Scientist: The target is acylphosphatase from Tremellomycetes: MGNDLIHYKVTGEVQGVNFRYYTQKEGNKLGLRGWVRNERDSSVEGVAAGPADKVKEFRVYLQKGPSAATVEKLHLVSEKHDASEEEISKALGGGSKGYEVR

The starting binder is: MKKFDLRKLVRGFGSLRERLVRRAVASGDEDFEFDEFMDAAFYILEAYLREHGVEDEDELERLQDEFIVLFVAYHKRRFEELLARLRAEAAQ

Here is the predicted structure of the unmutated complex.
């Protein structure tokens, strides 16, 4: 019984539509830790950690995005099953307790 | 359902635009962009709409979608011009 940890990138028409705002709400609703940010290449990038079933639900959300977005592809940069708290803390950059916009 | 004057609400974010841009320039935050301002406005808008009776999530998102269009039309150029001017002044 451990946490999954994903590092993801979402491409498409995903900036300028408050993707991060809605993703933060979904992440917190699912009880996940992580962060989401806009990238200079017009993608949205982030990290999510938590129970495997909740991370899976989050991935389904990311493939859809908010109504104003057009998601072309969800890229899983990395995925770890049973990630340690040290690995999660490192991916979070110090210890977020919830899901943040960065 | 409640009737909202979204154009008036959008215009009311002018002081937030000024405050956030000035803070970003003063702190040297080169990654600060229009989407940061828009996200901040969305949190304030959500709180306002919920306080005024919007509880249905589909209705909230519909109003937010209308707000985006008006917000970009009014603030995008104003934001870019202010940010560029203040960054140029700070570089001197």
């Amino acid at each position: 019984m451990g946490n999954d940890l994903i590092h993801y990138k979402v491409t498409g028409e995903v900036q300028g539509v408050n993707f991060r705002y809605y993703t933060q709400k979904e992440g917190n609703k699912l009880g996940l830790r992580g962060w989401v940010r806009n990238e200079r290449d017009s993608s949205v990038e982030g990290v999510a950690a938590g129970p495997a079933d909740k991370v899976k639900e989050f991935r389904v959300y990311l493939q859809k995005g908010p109504s104003a977005a057009t998601v072309e592809k969800l890229h899983l940069v990395s995925e770890k099953h049973d990630a340690s708290e040290e690995e999660i803390s490192k991916a979070l950059g110090g210890g977020s307790k919830g899901y943040e916009v960065r | 359902m409640k009737k909202f004057d979204l154009r008036k609400l959008v215009r009311g974010f002018g002081s937030l635009r000024e405050r956030l841009v000035r803070r970003a320039v003063a702190s040297g935050d080169e990654d600060f962009e229009f989407d940061e301002f828009m996200d901040a406005a969305f949190y304030i808008l959500e709180a306002y709409l919920r306080e005024h009776g919007v509880e249905d999530e589909d209705e909230l998102e519909r109003l937010q979608d209308e707000f985006i269009v008006l917000f970009v039309a009014y603030h995008k150029r104003r934001f870019e011009e202010l940010l560029a001017r203040l960054r140029a002044e700070a570089a001197q």

Colleague: Every structure and binding outcome here is predicted, and none is measured.

Scientist: Is the E61F design a weaker or stronger partner for the target?

Colleague: Weaker, the prediction suggests. On binder helix 3, E61 rests against target Y22 and hydrogen-bonds to S67. Phenylalanine cannot make that bond, which may be why no reliable pose emerges.

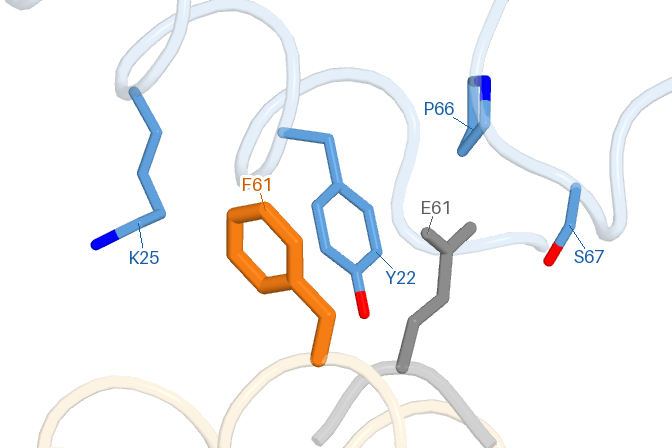
E61F beside target Y22, K25, P66 and S67, with the old side chain gray, the new one orange and the target residues blue. Each close-up shows one of several predicted models, with close polar atoms joined by dashes; the text counts only contacts that most of the models share.

Scientist: Gain, loss or no change from F42Y with R50L?

Colleague: A predicted loss. On helix 2, F42 nestles against target N18, Y21 and Y22, while R50 lies near the target's similarly charged K25. Leucine should remove that repulsion, but the pair leaves the pose uncertain.

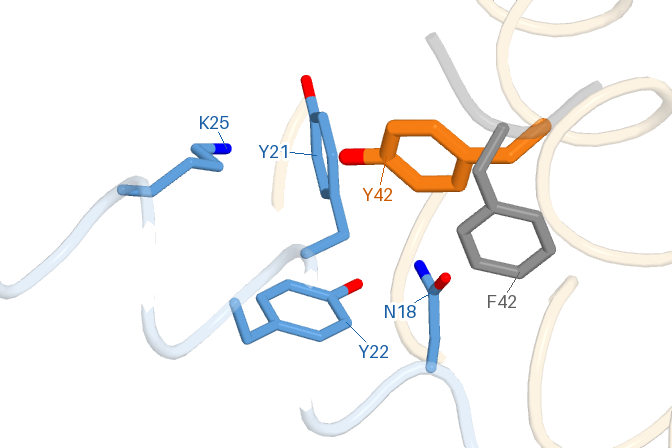
F42Y among target N18, Y21, Y22 and K25.

Scientist: Is D35K with E36Q a stronger binder than the baseline, still our starting design?

Colleague: No, it is predicted to be weaker, with no dependable pose. On helix 2, D35 hydrogen-bonds to target N38 and the G16 backbone, and E36 forms a salt bridge with target R20. Reversing one charge and neutralizing the other probably disrupts these links.

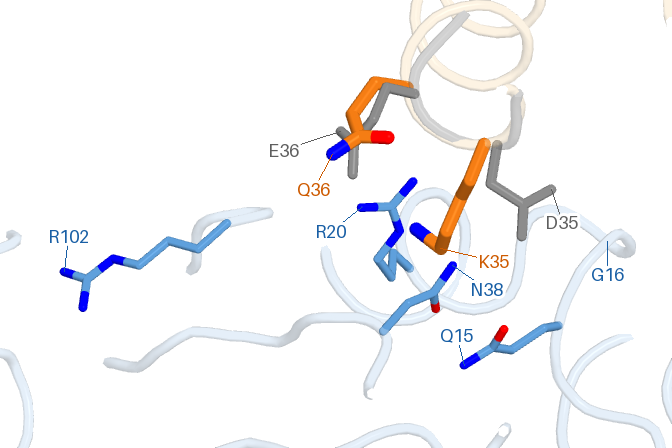
D35K and E36Q laid onto the earlier pose, near target G16, R20 and N38.

Scientist: How does F42Y alone rate for affinity: positive, negative or null?

Colleague: Negative, by prediction, and again the placement is unclear. Tyrosine adds only a hydroxyl, so the site formed by target N18, Y21 and Y22 may lack the room or a bonding partner for it.

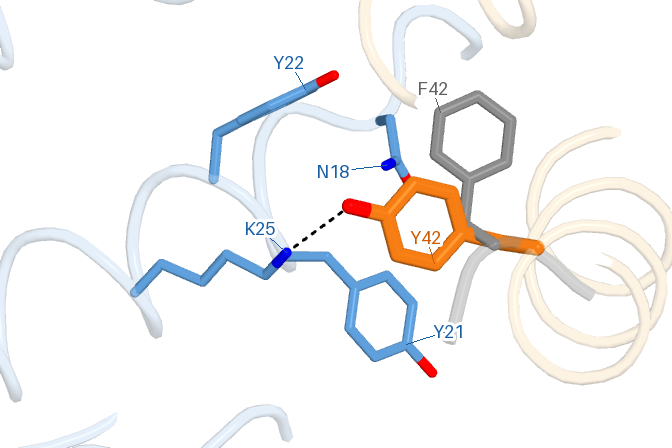
F42Y with target N18, Y21, Y22 and K25.

Scientist: Do M38V and E61D make a weaker or stronger partner?

Colleague: Weaker, as modelled, with no settled pose. M38 on helix 2 lies against target G16 and N18. Branched valine suits helices less well, and aspartate at 61 may fall short of target S67, but either replacement could be responsible.

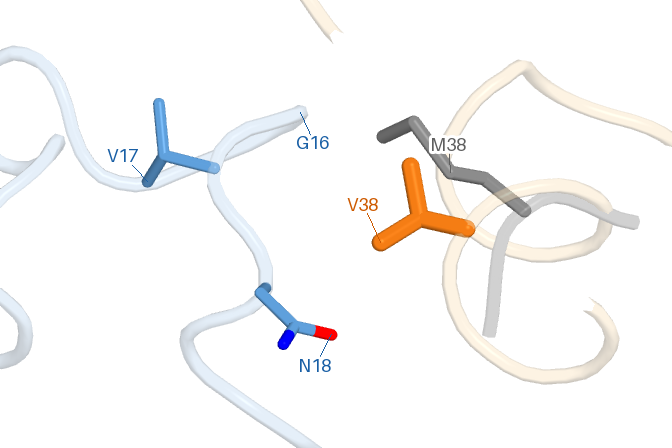
M38V beside target G16, V17 and N18.

Scientist: Gain, loss or no change from M38S?

Colleague: A predicted gain, and this becomes the baseline. Serine trades methionine's packing for a hydrogen bond to target N18, suggesting that this loop welcomes a polar neighbor. Binder E33 also gains a bond to target N38, while binder I68 loses its packing against target V17.

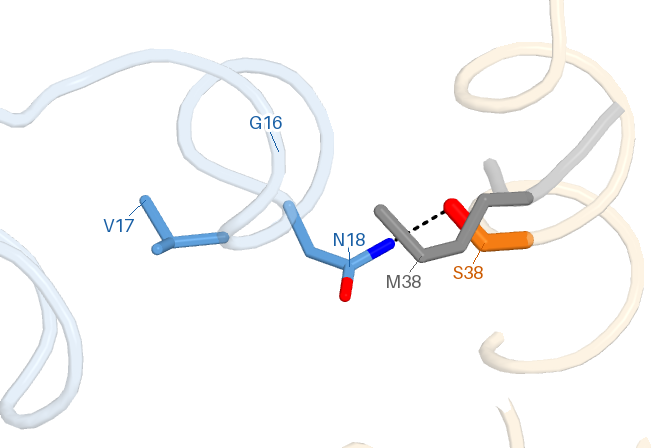
M38S beside target G16, V17 and N18.

Scientist: Does E33D with E36D bind more strongly than that baseline?

Colleague: Yes, it is computed to be stronger, and both carry forward. In a binder loop, E33 engages target R20 and N38, whereas D33 has no stable contact. D36 keeps the salt bridge that E36 makes to target R20. The contacts don't explain this improvement.

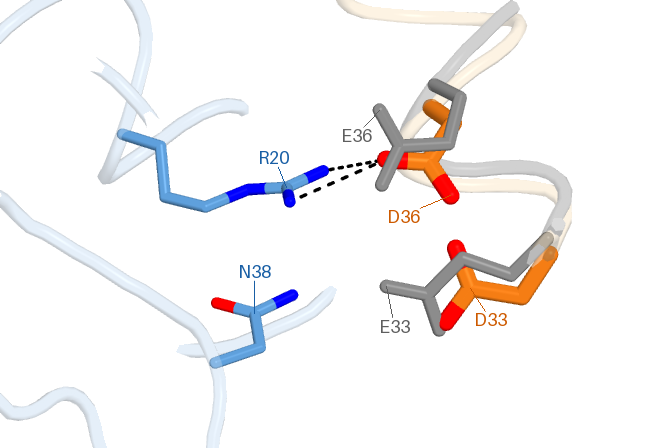
E33D and E36D near target R20 and N38.

Scientist: Is E61K positive, negative or null for affinity?

Colleague: Negative, the prediction says. Lysine keeps a hydrogen bond to target S67 but loses the one to its backbone, along with the packing against Y22. Unlike glutamate, its side chain cannot accept hydrogen bonds, which may matter here. Binder E57 also loses its salt bridge to target K25.

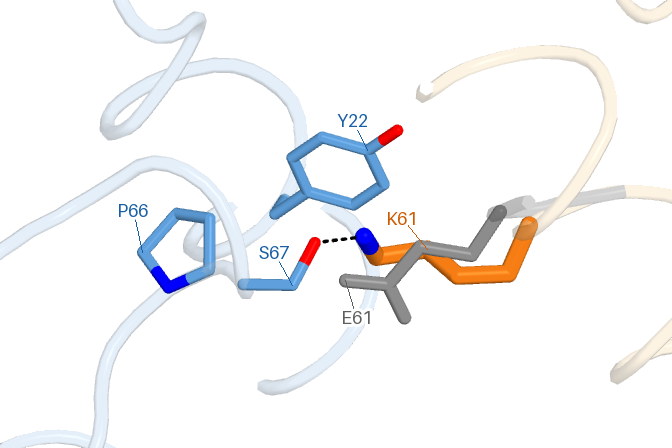
E61K beside target Y22, P66 and S67.

Scientist: Is the I68R design a weaker or stronger partner?

Colleague: Much stronger, as predicted, making it the new baseline. On helix 3, I68 only grazes target N18. Arginine lies against target V17 and hydrogen-bonds to its backbone and to N18. A long stem ending in hydrogen-bond donors seems well matched to this loop.

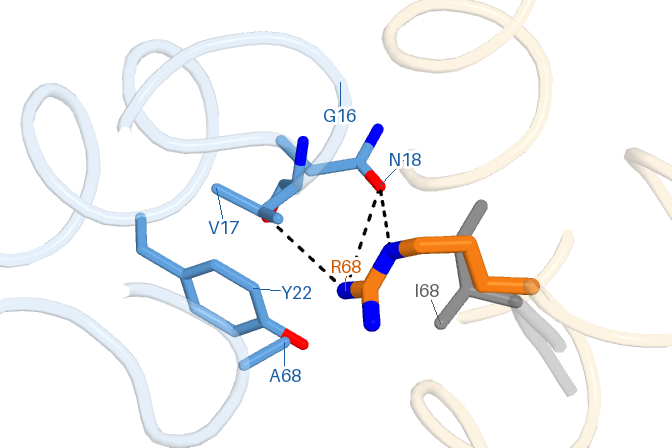
I68R with target G16, V17, N18, Y22 and A68.

Scientist: Gain, loss or no change from E46D?

Colleague: Essentially no predicted change, so E46 stays. From helix 2, it hydrogen-bonds to target Y21 and both touches and pairs with target K25. The shorter aspartate keeps only the salt bridge, hinting that charge matters more than reach.

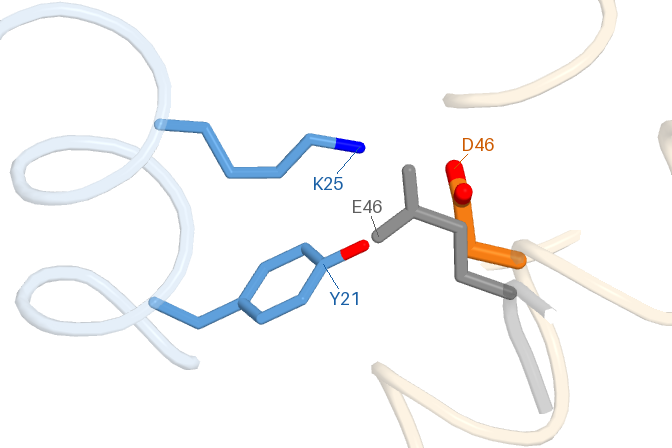
E46D beside target Y21 and K25.

Scientist: Is G14D with L60V a stronger binder than the baseline?

Colleague: No, it is modelled as equivalent, and neither is kept. Position 14 on helix 1 has no lasting target contact either way, and valine at 60 on helix 3 gives up only a faint touch on target K25. A new salt bridge from binder E57 to target K29 brings no evident net benefit.

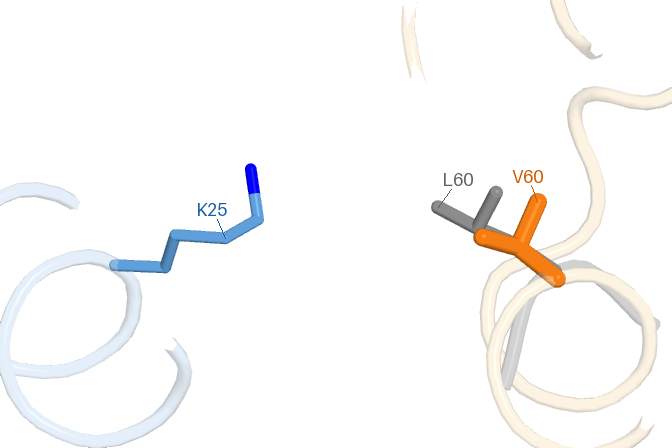
L60V near target K25.

Scientist: How do D31F and Q64K together rate for affinity?

Colleague: Strongly negative, by prediction. In the binder loop, D31's salt bridge to target R40 gives way to phenylalanine packing. On helix 3, Q64 touches and hydrogen-bonds to both target Y21 and Y22, while lysine keeps only the Y21 bond and Y22 packing. Binder F42 also loses its contact with target Y22. Both replacements remove polar links, so either may contribute.

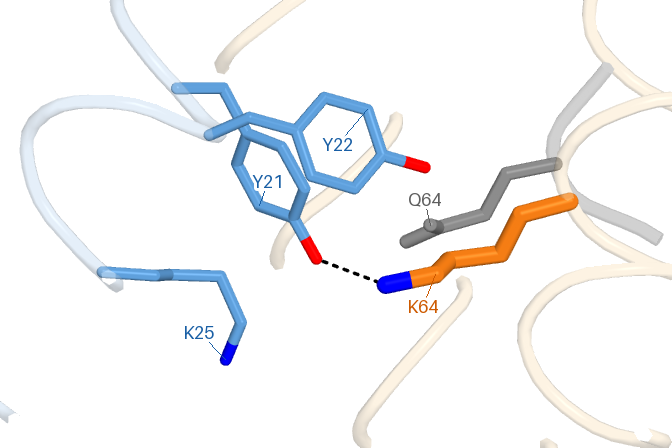
Q64K beside target Y21, Y22 and K25.

Scientist: Does Q64S make a weaker or stronger partner?

Colleague: Weaker, as computed. Serine merely brushes target Y22 and appears too short to span the two tyrosines as glutamine does. A new bond from the backbone of binder F42 to target Y21 doesn't compensate.

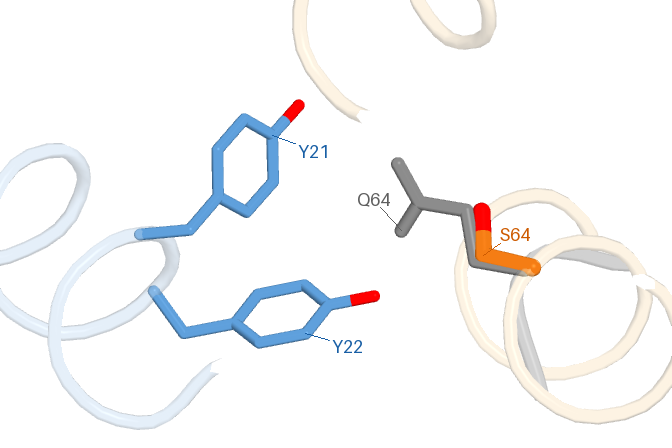
Q64S beside target Y21 and Y22.

Scientist: Gain, loss or no change from D35K with R68Y?

Colleague: A large predicted loss, with no trustworthy pose. In the baseline, D35 and R68 bond to the target backbone at G16 and V17, respectively. Changing both may release that loop, though their effects can't be separated.

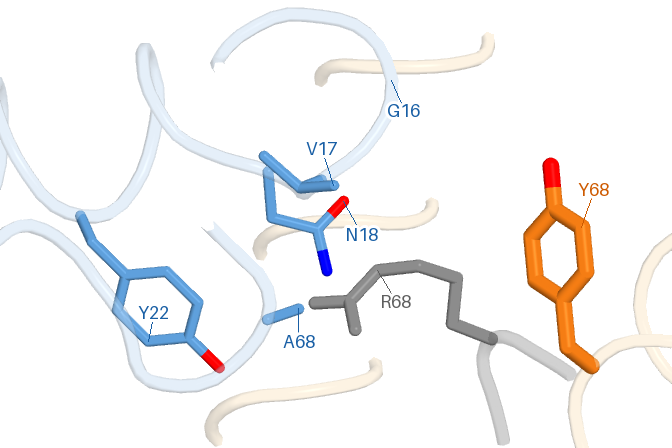
R68Y with target G16, V17, N18, Y22 and A68.

Scientist: Is the R68H design a stronger binder than the baseline?

Colleague: No, it is expected to be weaker. Histidine bonds to the backbone of target G16 but gives up arginine's contacts with V17 and N18. Being shorter and mostly neutral, it probably cannot grip the loop as fully.

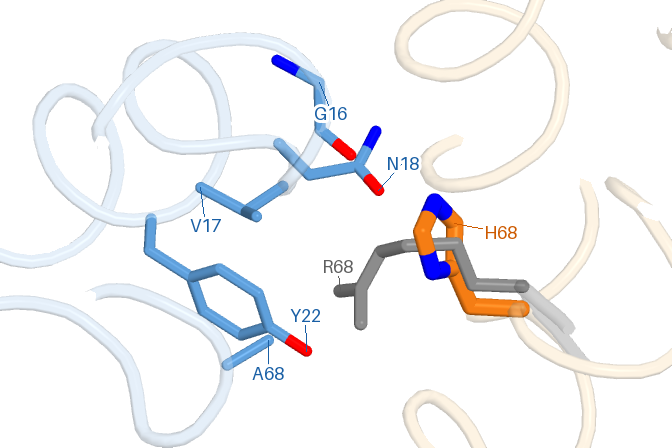
R68H with target G16, V17, N18, Y22 and A68.

Scientist: Is D39N with E46K positive, negative or null for affinity?

Colleague: Sharply negative in the prediction, with the pose unresolved. On helix 2, D39 hydrogen-bonds to target N18 and pairs with R20. Asparagine removes its charge, while lysine at 46 would face the target's positive K25. Lost charge complementarity is a plausible cause, but neither replacement is tested alone.

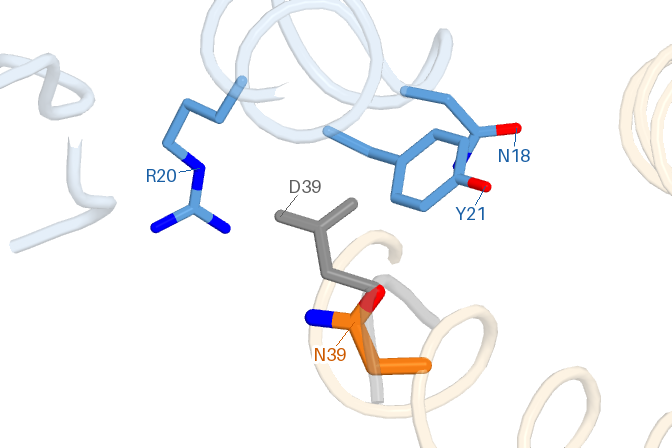
D39N beside target N18, R20 and Y21.

Scientist: Is the Y43N design a weaker or stronger partner?

Colleague: Apparently neither, as modelled, so Y43 stays. At this helix 2 position, asparagine still leans on target Y21 but loses tyrosine's hydrogen bond to target Q24. That bond and the ring both look dispensable.

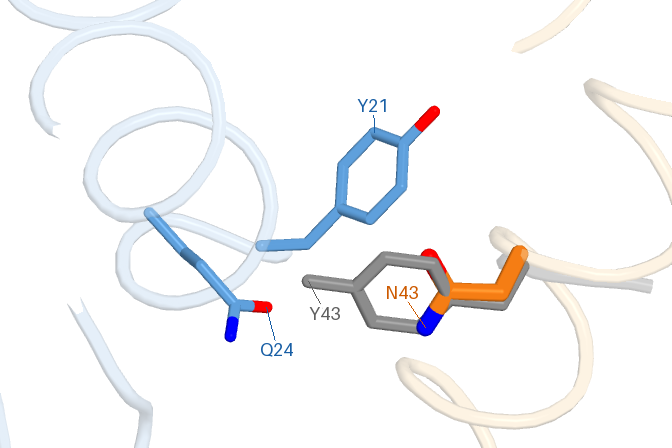
Y43N beside target Y21 and Q24.

Scientist: Gain, loss or no change from S38Q?

Colleague: No real change is predicted, and S38 remains. Glutamine keeps the bond to target N18, adds packing there and bonds to the G16 backbone, without a net advantage. A polar link to N18 may count for more than size.

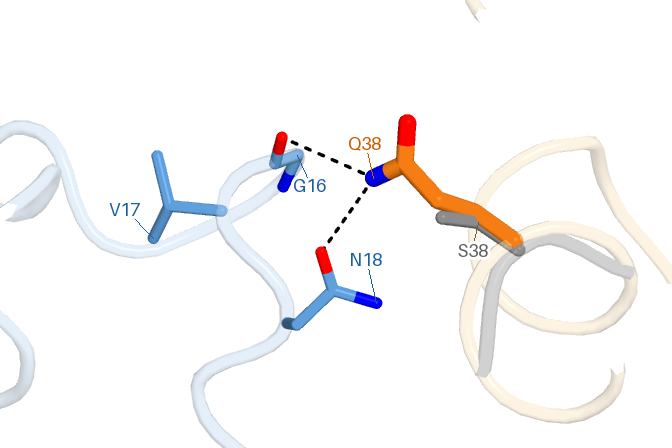
S38Q beside target G16, V17 and N18.

Scientist: Does R68D bind more strongly than the baseline?

Colleague: No, it is predicted to be far weaker. Aspartate loses arginine's bonds and only skims target V17, N18, Y22, P66 and A68, presumably because it is short and lacks donors. Binder E61 also loses its hold on target Y22 and the S67 backbone, and new contacts from binder F34 and D35 don't make up the difference.

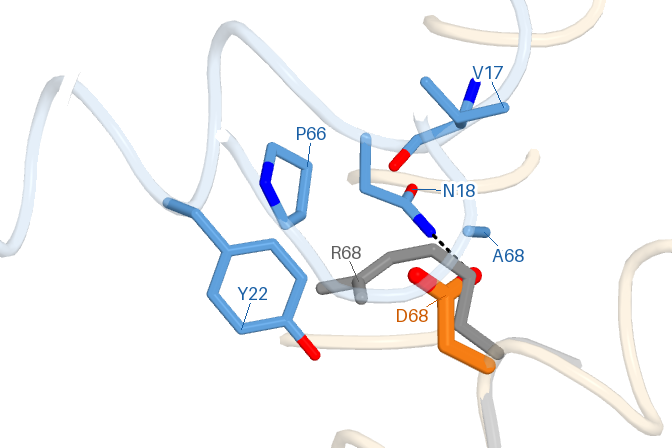
R68D with the old binder laid onto the new pose, near target V17, N18, Y22, P66 and A68.

Scientist: Which design comes out best overall?

Colleague: The one carrying E33D, E36D, M38S and I68R, which is predicted to bind far better than the start and has a confidently modelled interface. Its sequence is: MKKFDLRKLVRGFGSLRERLVRRAVASGDEDFDFDDFSDAAFYILEAYLREHGVEDEDELERLQDEFRVLFVAYHKRRFEELLARLRAEAAQ

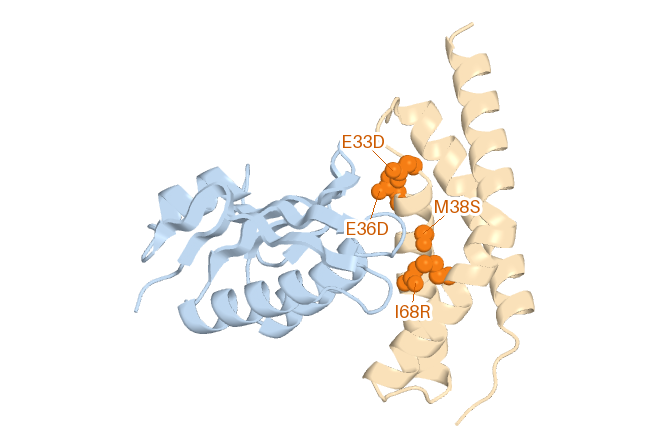
The whole final complex, with the target pale blue, the binder pale orange and side chains that differ from the start as orange spheres.

Scientist: What does this target want from a binder?

Colleague: The predictions favor hydrogen bonds from helices 2 and 3 to the target's G16 to N18 loop. Arginine at binder position 68 is the clearest preference, ahead of isoleucine, histidine and aspartate, and serine or glutamine serves at 38. Around target Y21 and Y22, they favor phenylalanine at binder position 42, glutamine at 64 and glutamate at 61, which also reaches target S67.

They also favor keeping the binder's acids: D31 facing target R40, D35 facing G16 and N38, D36 and D39 facing R20, and either acid at 46 facing K25. The evidence against removing these charges comes only from paired replacements, so each one's share is uncertain. Binder positions 14, 43 and 60 tolerate the replacements tried. The changes to avoid are tyrosine at 42, phenylalanine or lysine at 61, serine at 64, an acid at 68 and, probably, lysine in place of the interface acids on helix 2.